# Side-chain swaps in a minibinder against a four-helix bundle protein

A helical surface that mixes exposed leucines with glutamates poses a chemical problem: a binder must cover the nonpolar patches without leaving nearby charges unpaired. The target here was such a surface, on a four-helix bundle protein from the Bacteroidota/Chlorobiota group.

Target sequence, possibly a single domain: MINFKKLKVWQLGFDIARECYGLVAFYPGDERFVLKNQITRSAISIPANIAEGSSRKSTKEYAHFLEISLGSSYELETHLLLGEALGYGDLNKTKSILYDLNTEQKMLLSLINKIKNSF

Starting 90-residue minibinder: QPRFVYARIYRTVKPFSSKTLLKAFIRLARRPIFNRRERRIMRAILFILVKRSGHPRDAVDEVKRGFKKSDRSLSRRARRFLDSLLRAVQ

A model of the two together, with the target as the first chain:
Amino acid sequence: MINFKKLKVWQLGFDIARECYGLVAFYPGDERFVLKNQITRSAISIPANIAEGSSRKSTKEYAHFLEISLGSSYELETHLLLGEALGYGDLNKTKSILYDLNTEQKMLLSLINKIKNSF
Amino acid sequence: QPRFVYARIYRTVKPFSSKTLLKAFIRLARRPIFNRRERRIMRAILFILVKRSGHPRDAVDEVKRGFKKSDRSLSRRARRFLDSLLRAVQ
Repeated sequence: MINFKKLKVWQLGFDIARECYGLVAFYPGDERFVLKNQITRSAISIPANIAEGSSRKSTKEYAHFLEISLGSSYELETHLLLGEALGYGDLNKTKSILYDLNTEQKMLLSLINKIKNSF
Repeated sequence: QPRFVYARIYRTVKPFSSKTLLKAFIRLARRPIFNRRERRIMRAILFILVKRSGHPRDAVDEVKRGFKKSDRSLSRRARRFLDSLLRAVQ
């Protein structure tokens, strides 16, 4: 059984999610809640699916959940780019989150590839 | 383009006014980094602007007015994409 809290990919995903919550707290207006909701939902899904996958007995199931996490990371990136284009949130924080998210995506791809090569 | 990404983007941008979406469209095209994800958002925005106008030509004209006549701030990649995208919706 993998202790997911010791996985670097989980730790970074958790930090990204926390920073996204901080970022969207300063997004304007109730009519924008859809964008806020999509950011927080996709951000939470990254570490949640890593943890879920790490609990599975099958390496194929583990890879499947990591691919879901990776998909959530691309969704999050898309919504962060929209928020940035709309001028929402602190620009430097948005850039920092996007940088960390790119690192997370690379780590997820590398881990998925390692697991698939072990089949 | 993945269907799931388009559907999610459409739902996210739909609550915003056309004026706000046009502003976002222009800013995305002018980003120093101009990758697949920026292009996907721009497609979704233009789709909505065209749908709301009812006339693709009117939406295209509004977009062109939003960009200055001399568009020296756009990269060559962004300019080629914009020209191709605006042609495709007419």

All structures and outcomes were computed rather than measured, each effect coming from a comparison of predicted interfaces. Every step applied swaps to the binder that was best at the time, called the parent.

## 1. Positions 5 and 8

With p.Val5Arg and p.Arg8His, the design was less likely to bind, by the model. In helix 1, Arg8 had formed a salt bridge with target Glu75 and a hydrogen bond with target Gln38. His8 only grazed target Glu75 and His79, and Arg5 found no stable partner. The lost polar bonds were a plausible cost, and the parent was kept.

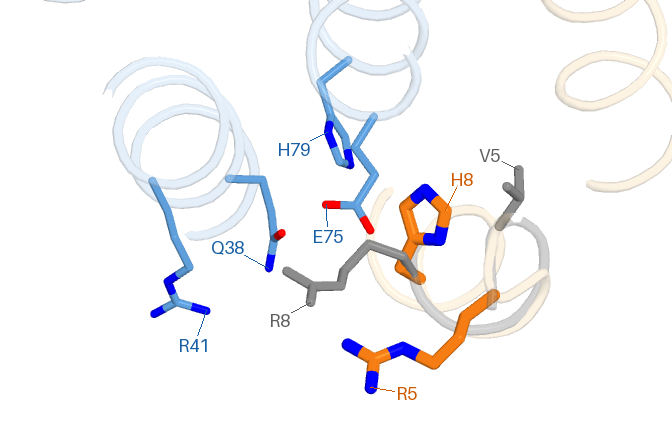
The p.Arg8His and p.Val5Arg swaps with target Gln38, Arg41, Glu75 and His79; old side chains are gray, new ones orange and target residues blue. Each close-up shows one of several predicted models, with close polar atoms joined by dashes; some don't hold up in repeat predictions, and the text doesn't count them.

## 2. Positions 8, 16, 27 and 38

Combining p.Arg8Thr, p.Phe16Asn, p.Arg27Lys and p.Glu38Asp lowered the modelled chance of binding. No reliable pose emerged. Threonine could not be expected to replace the Arg8 salt bridge, nor asparagine the packing of loop residue Phe16 against target Arg32, Leu86 and Tyr88. The swaps were dropped.

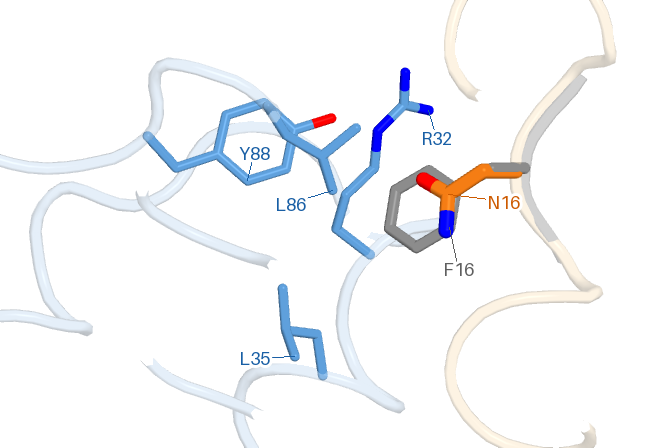
The p.Phe16Asn swap, laid onto the parent's pose, with target Arg32, Leu35, Leu86 and Tyr88.

## 3. Positions 8, 9, 20 and 31

The set p.Arg8Glu, p.Ile9Gln, p.Thr20Trp and p.Arg31Val was far less likely to bind, by the model. Its placement was uncertain. Removing the arginines that paired with target Glu75 and Glu84 may have contributed, especially with an acid replacing Arg8. None was retained.

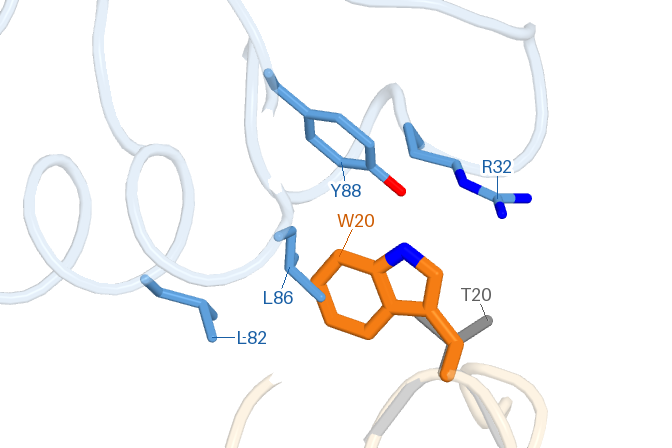
The p.Thr20Trp swap, laid onto the parent's pose, with target Arg32, Leu82, Leu86 and Tyr88.

## 4. Positions 5 and 27

After p.Val5Arg and p.Arg27Lys, the model judged binding less likely. Arg5 merely brushed target Tyr74. In helix 2, Lys27 still lay against target Ala85 but lacked the arginine's hydrogen bond to its backbone, and binder Ala24 lost its hold on that residue. Conserving charge had not conserved the contacts, and the parent stood.

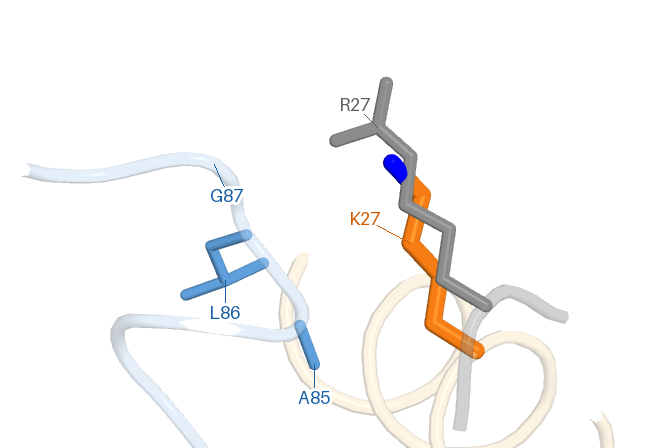
The p.Arg27Lys swap with target Ala85, Leu86 and Gly87.

## 5. Positions 8, 15, 16 and 41

Together, p.Arg8His, p.Pro15Arg, p.Phe16His and p.Ile41Leu made the design more likely to bind, by the model. The pose shifted, bringing binder Phe4 onto target Leu70, Gly71 and Tyr74, while binder Ile9, Thr12 and Val13 gave up some packing.

His8 now rested on target Gly71 and hydrogen-bonded to target Glu75. Arg15 bonded to target Gln38, whereas proline had made only glancing contacts. His16 exchanged the phenylalanine's partners for target Leu82 and a hydrogen bond to target His79. Leu41, in helix 3, moved from target Thr78 and Leu82 to Leu81 and Leu82. The contrast with step 1 suggested that the value of His8 depended on its neighbors and the pose. All four swaps entered the parent.

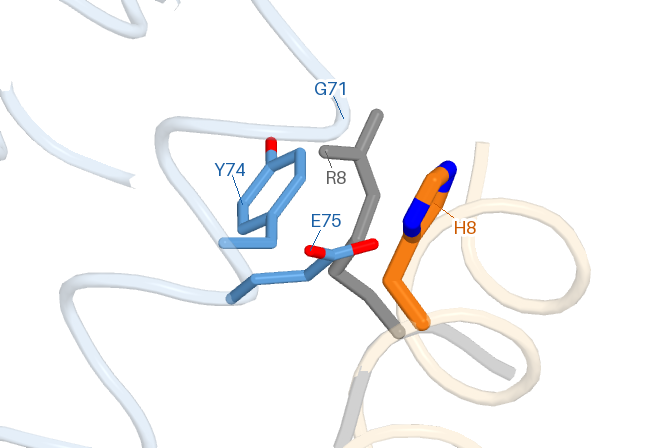
The p.Arg8His swap, with the old binder laid onto the new pose, beside target Gly71, Tyr74 and Glu75.

## 6. Positions 9, 15, 37 and 40

Binding became far less likely in the model with p.Ile9Ser, p.Arg15Phe, p.Arg37Tyr and p.Arg40Ala. Both helix 3 arginines had formed salt bridges with target Glu77, which their neutral replacements could not supply. Phe15 lost the bond to target Gln38, and the binder shifted, pulling Phe4 off target Leu70 and Gly71. The set was discarded.

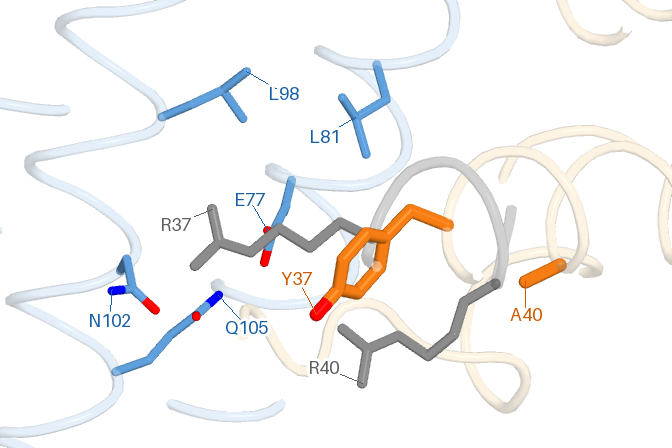
The p.Arg37Tyr and p.Arg40Ala swaps with target Glu77, Leu81, Leu98, Asn102 and Gln105.

## 7. Positions 15 and 27

The pair p.Arg15Phe and p.Arg27His left the design much less likely to bind, by the model. Phe15 touched target Gln38 without hydrogen bonding, and His27 reached target Ala85 but no longer Leu86. Elsewhere, binder His16 and Arg40 lost their bonds to target His79 and Glu77, respectively, suggesting a disturbance across the interface. Neither swap was kept.

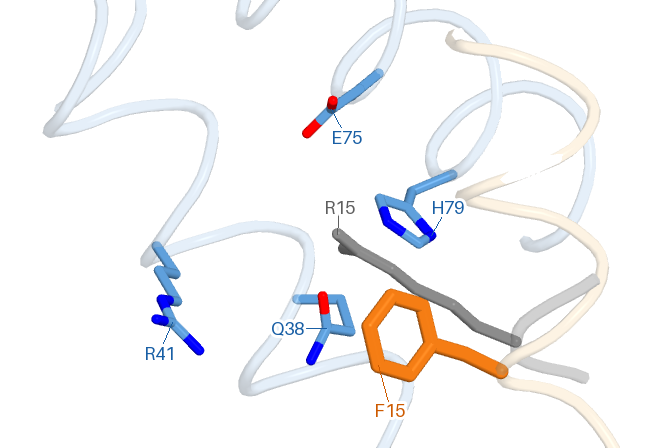
The p.Arg15Phe swap with target Gln38, Arg41, Glu75 and His79.

## 8. Positions 4 and 37

For p.Phe4Asn with p.Arg37Tyr, the modelled likelihood of binding fell sharply. The binder could not be placed with confidence. The swaps removed both the ring covering target Leu70, Gly71 and Tyr74 and a charge paired with target Glu77, and either loss could have mattered. The parent remained.

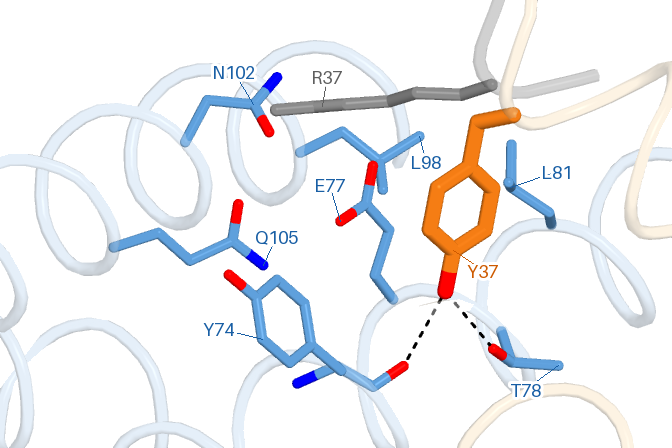
The p.Arg37Tyr swap with target Tyr74, Glu77, Thr78, Leu81, Leu98, Asn102 and Gln105.

## 9. Positions 5 and 52

The model rated the design more likely to bind with p.Val5Arg and p.Arg52Lys. Arg5 preserved valine's packing against target Tyr74 and added a hydrogen bond, while position 52 had no lasting target contact either way. In steps 1 and 4, Arg5 had scarcely reached the target, so the shifted pose may have made it useful. Both swaps were adopted.

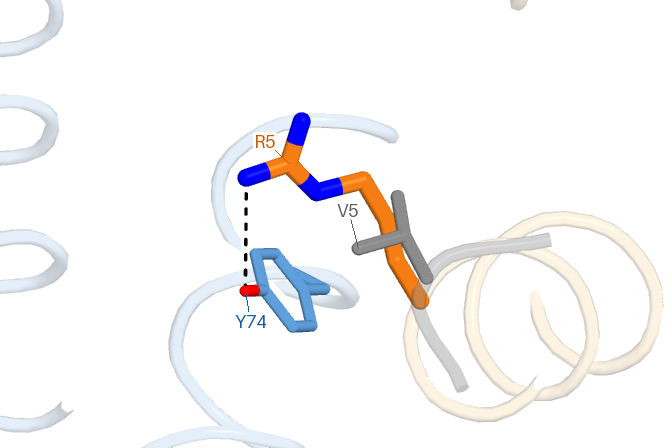
The p.Val5Arg swap with target Tyr74.

## 10. Positions 1 and 20

Introducing p.Gln1Ser and p.Thr20Leu raised the modelled chance of binding. In helix 2, Thr20 had only skimmed target Leu86, whereas the larger, nonpolar Leu20 settled against it. Since position 1 made no stable contact, this hydrophobic packing was the likelier explanation. Both were carried forward.

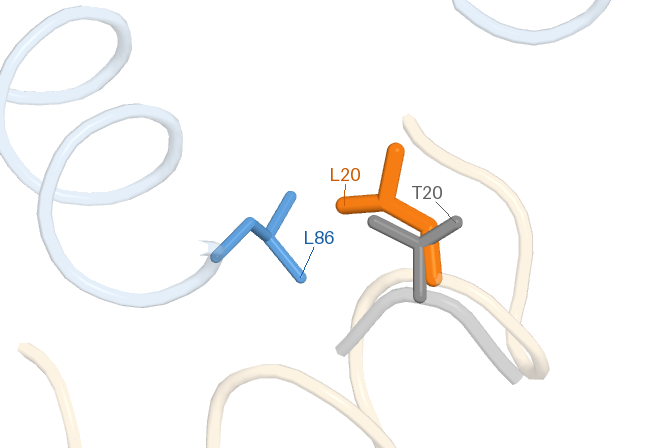
The p.Thr20Leu swap with target Leu86.

## 11. Positions 15, 37, 41 and 45

A variant bearing p.Arg15Lys, p.Arg37His, p.Leu41Ile and p.Ile45Met was less likely to bind, by the model. In this parent, Arg15 and Arg37 formed salt bridges with target Glu75 and Glu77, respectively. These gave way to hydrogen bonds, from Lys15 to target Gln38 and from His37 to target Glu77. Ile41 left target Leu82, which Met45 took up. Binder Arg5 gained a salt bridge to target Glu77, but the exchanges apparently fell short, and none was kept.

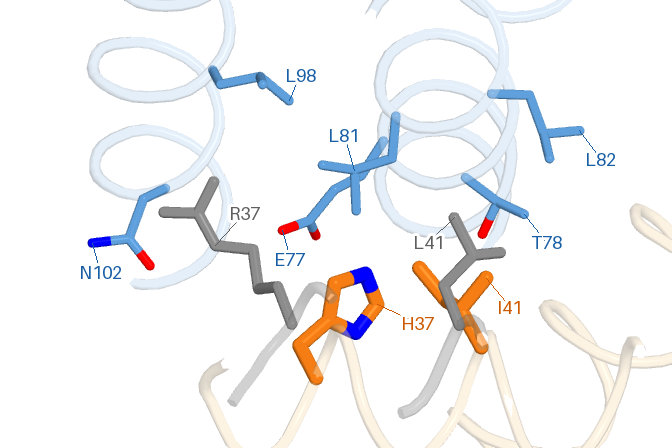
The p.Arg37His and p.Leu41Ile swaps with target Glu77, Thr78, Leu81, Leu82, Leu98 and Asn102.

## 12. Positions 5, 15, 27 and 37

With p.Arg5Leu, p.Arg15Phe, p.Arg27Asn and p.Arg37Ser, the design was about as likely to bind as its parent, by the model. Leu5 still covered target Tyr74, and Phe15 traded a salt bridge for packing on target Val34 and Gln38. Asn27 kept the bond to the target Ala85 backbone, and Ser37 hydrogen-bonded to target Glu77. These arginines were thus replaceable in this combination, and Phe15 was not always costly. The parent was retained.

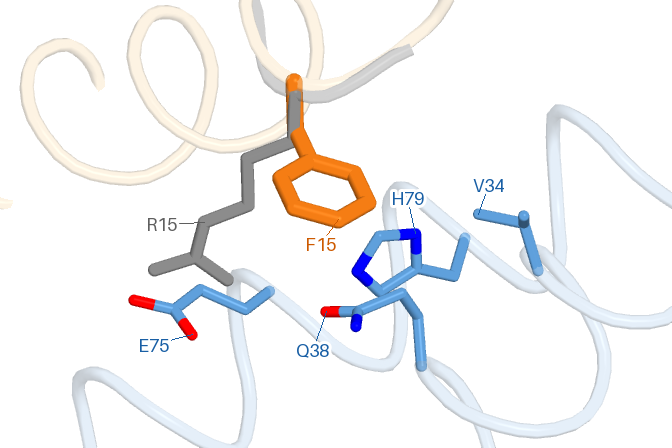
The p.Arg15Phe swap with target Val34, Gln38, Glu75 and His79.

## 13. Positions 12 and 61

By the model, p.Thr12Ala and p.Asp61Ala made binding more likely. Ala12 contacted target Glu75, Thr78 and His79, as threonine had, and its smaller size may have let helix 1 sit more snugly. Binder Phe4 gained packing on target Glu67, as did binder Leu21 on target Leu82, while Arg15 left its salt bridge to lie against target Gln38. Position 61, in helix 4, had no stable target contact. Both swaps joined the parent.

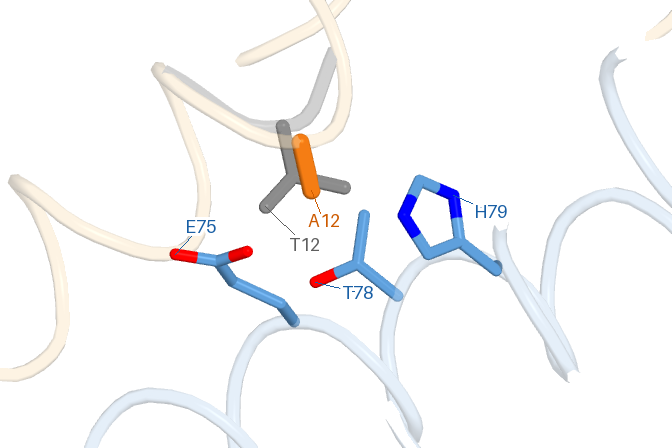
The p.Thr12Ala swap with target Glu75, Thr78 and His79.

## 14. Positions 62 and 78

The swaps p.Glu62Gln and p.Ala78Asp reduced the modelled likelihood of binding. Neither position, in binder helices 4 and 5, engaged the target. Yet binder Phe4 lost target Glu67, and binder Arg31 lost its bond to the target Glu84 backbone. Any effect was presumably indirect, and both swaps were dropped.

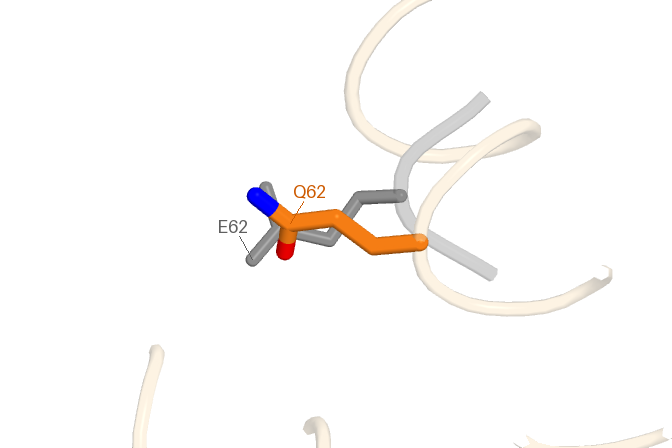
The p.Glu62Gln swap, with no target residue close enough to draw.

## 15. Positions 9 and 86

With p.Ile9Ala and p.Leu86Val, the model found binding less likely. Binder position 9 grazed target Thr78 before and after, and binder position 86, in helix 5, had no stable target partner. The contacts did not explain the result. The parent was unchanged.

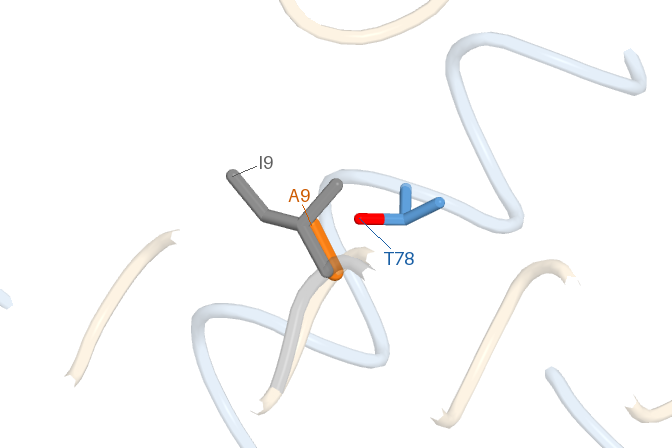
The p.Ile9Ala swap with target Thr78.

## 16. Positions 9 and 23

Pairing p.Ile9Ala with p.Lys23Arg gave a design less likely to bind, by the model. Arg23 kept the lysine's packing on target Leu86 and no longer sat near the like charge of target Arg32, but the Phe4 and Arg31 contacts lost in step 14 disappeared again. The recurrence of Ala9 hinted that Ile9 might support the binder's own fold. Neither swap was retained.

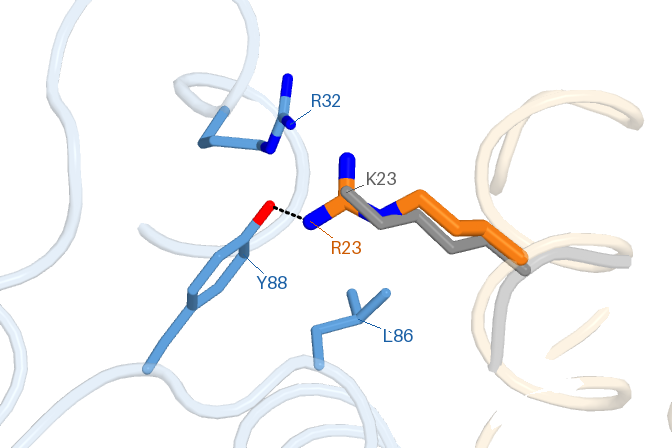
The p.Lys23Arg swap with target Arg32, Leu86 and Tyr88.

## 17. Positions 4, 5, 12 and 31

The combination of p.Phe4Tyr, p.Arg5Phe, p.Ala12Pro and p.Arg31Gln was far less likely to bind, by the model. Tyr4 kept only target Tyr74 among the phenylalanine's partners, and Phe5 and Gln31 had no lasting contacts. Pro12 lost target His79, while binder His8 and Arg11 lost their bonds to target Glu75. Proline, lacking a backbone amide hydrogen, may have distorted helix 1. The set was discarded.

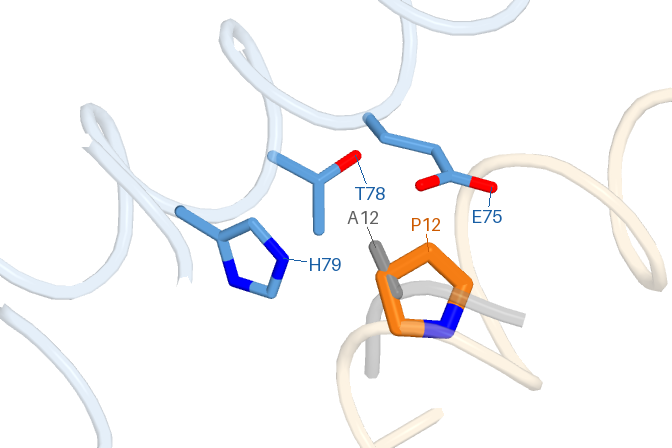
The p.Ala12Pro swap with target Glu75, Thr78 and His79.

## The resulting design

The best design came from step 13 and accumulated the swaps of steps 5, 9, 10 and 13. By the model, it was far more likely to bind than the starting design, and its interface was predicted with confidence.

Final sequence: SPRFRYAHIYRAVKRHSSKLLLKAFIRLARRPIFNRRERRLMRAILFILVKKSGHPRDAVAEVKRGFKKSDRSLSRRARRFLDSLLRAVQ

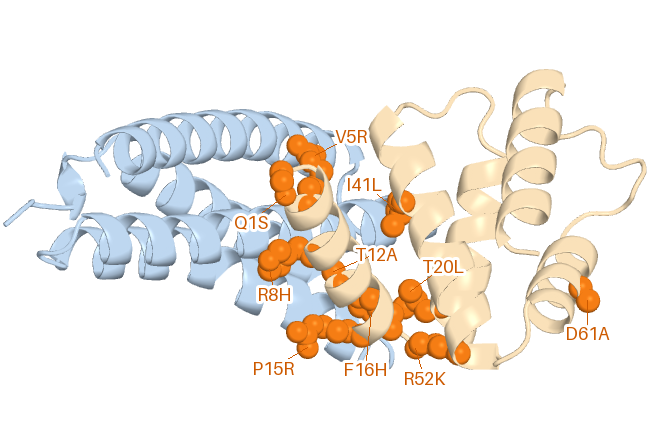
The whole final complex, with the target pale blue, the binder pale orange and side chains that differ from the start as orange spheres.

## What the predictions favored at this site

Along binder helix 1, the predictions favored Phe4 over target Leu70, Gly71 and Tyr74, with a side chain at position 5 that also packed on that tyrosine. They favored His8 and Arg11 as partners for target Glu75, and a small alanine at position 12. Binder Arg15 lay against target Gln38, and His16 combined packing with a hydrogen bond to target His79.

The target's Leu81, Leu82, Ala85 and Leu86 suited nonpolar cover, supplied by binder Leu20, Leu21, Ala24, Leu28 and Leu41. Around this patch, the preferred designs had hydrogen-bond donors at binder positions 27 and 31 for the target backbone, and at position 37 for target Glu77. Arginine served all three, although asparagine at 27 and serine at 37 were tolerated in one combination.

The predictions disfavored variants that replaced Phe4, put proline at 12 or tyrosine at 37, shortened Ile9, or stripped away partners of the target's glutamates without compensation. Because every step combined swaps, these preferences were inferences about groups of changes, and some depended on the pose.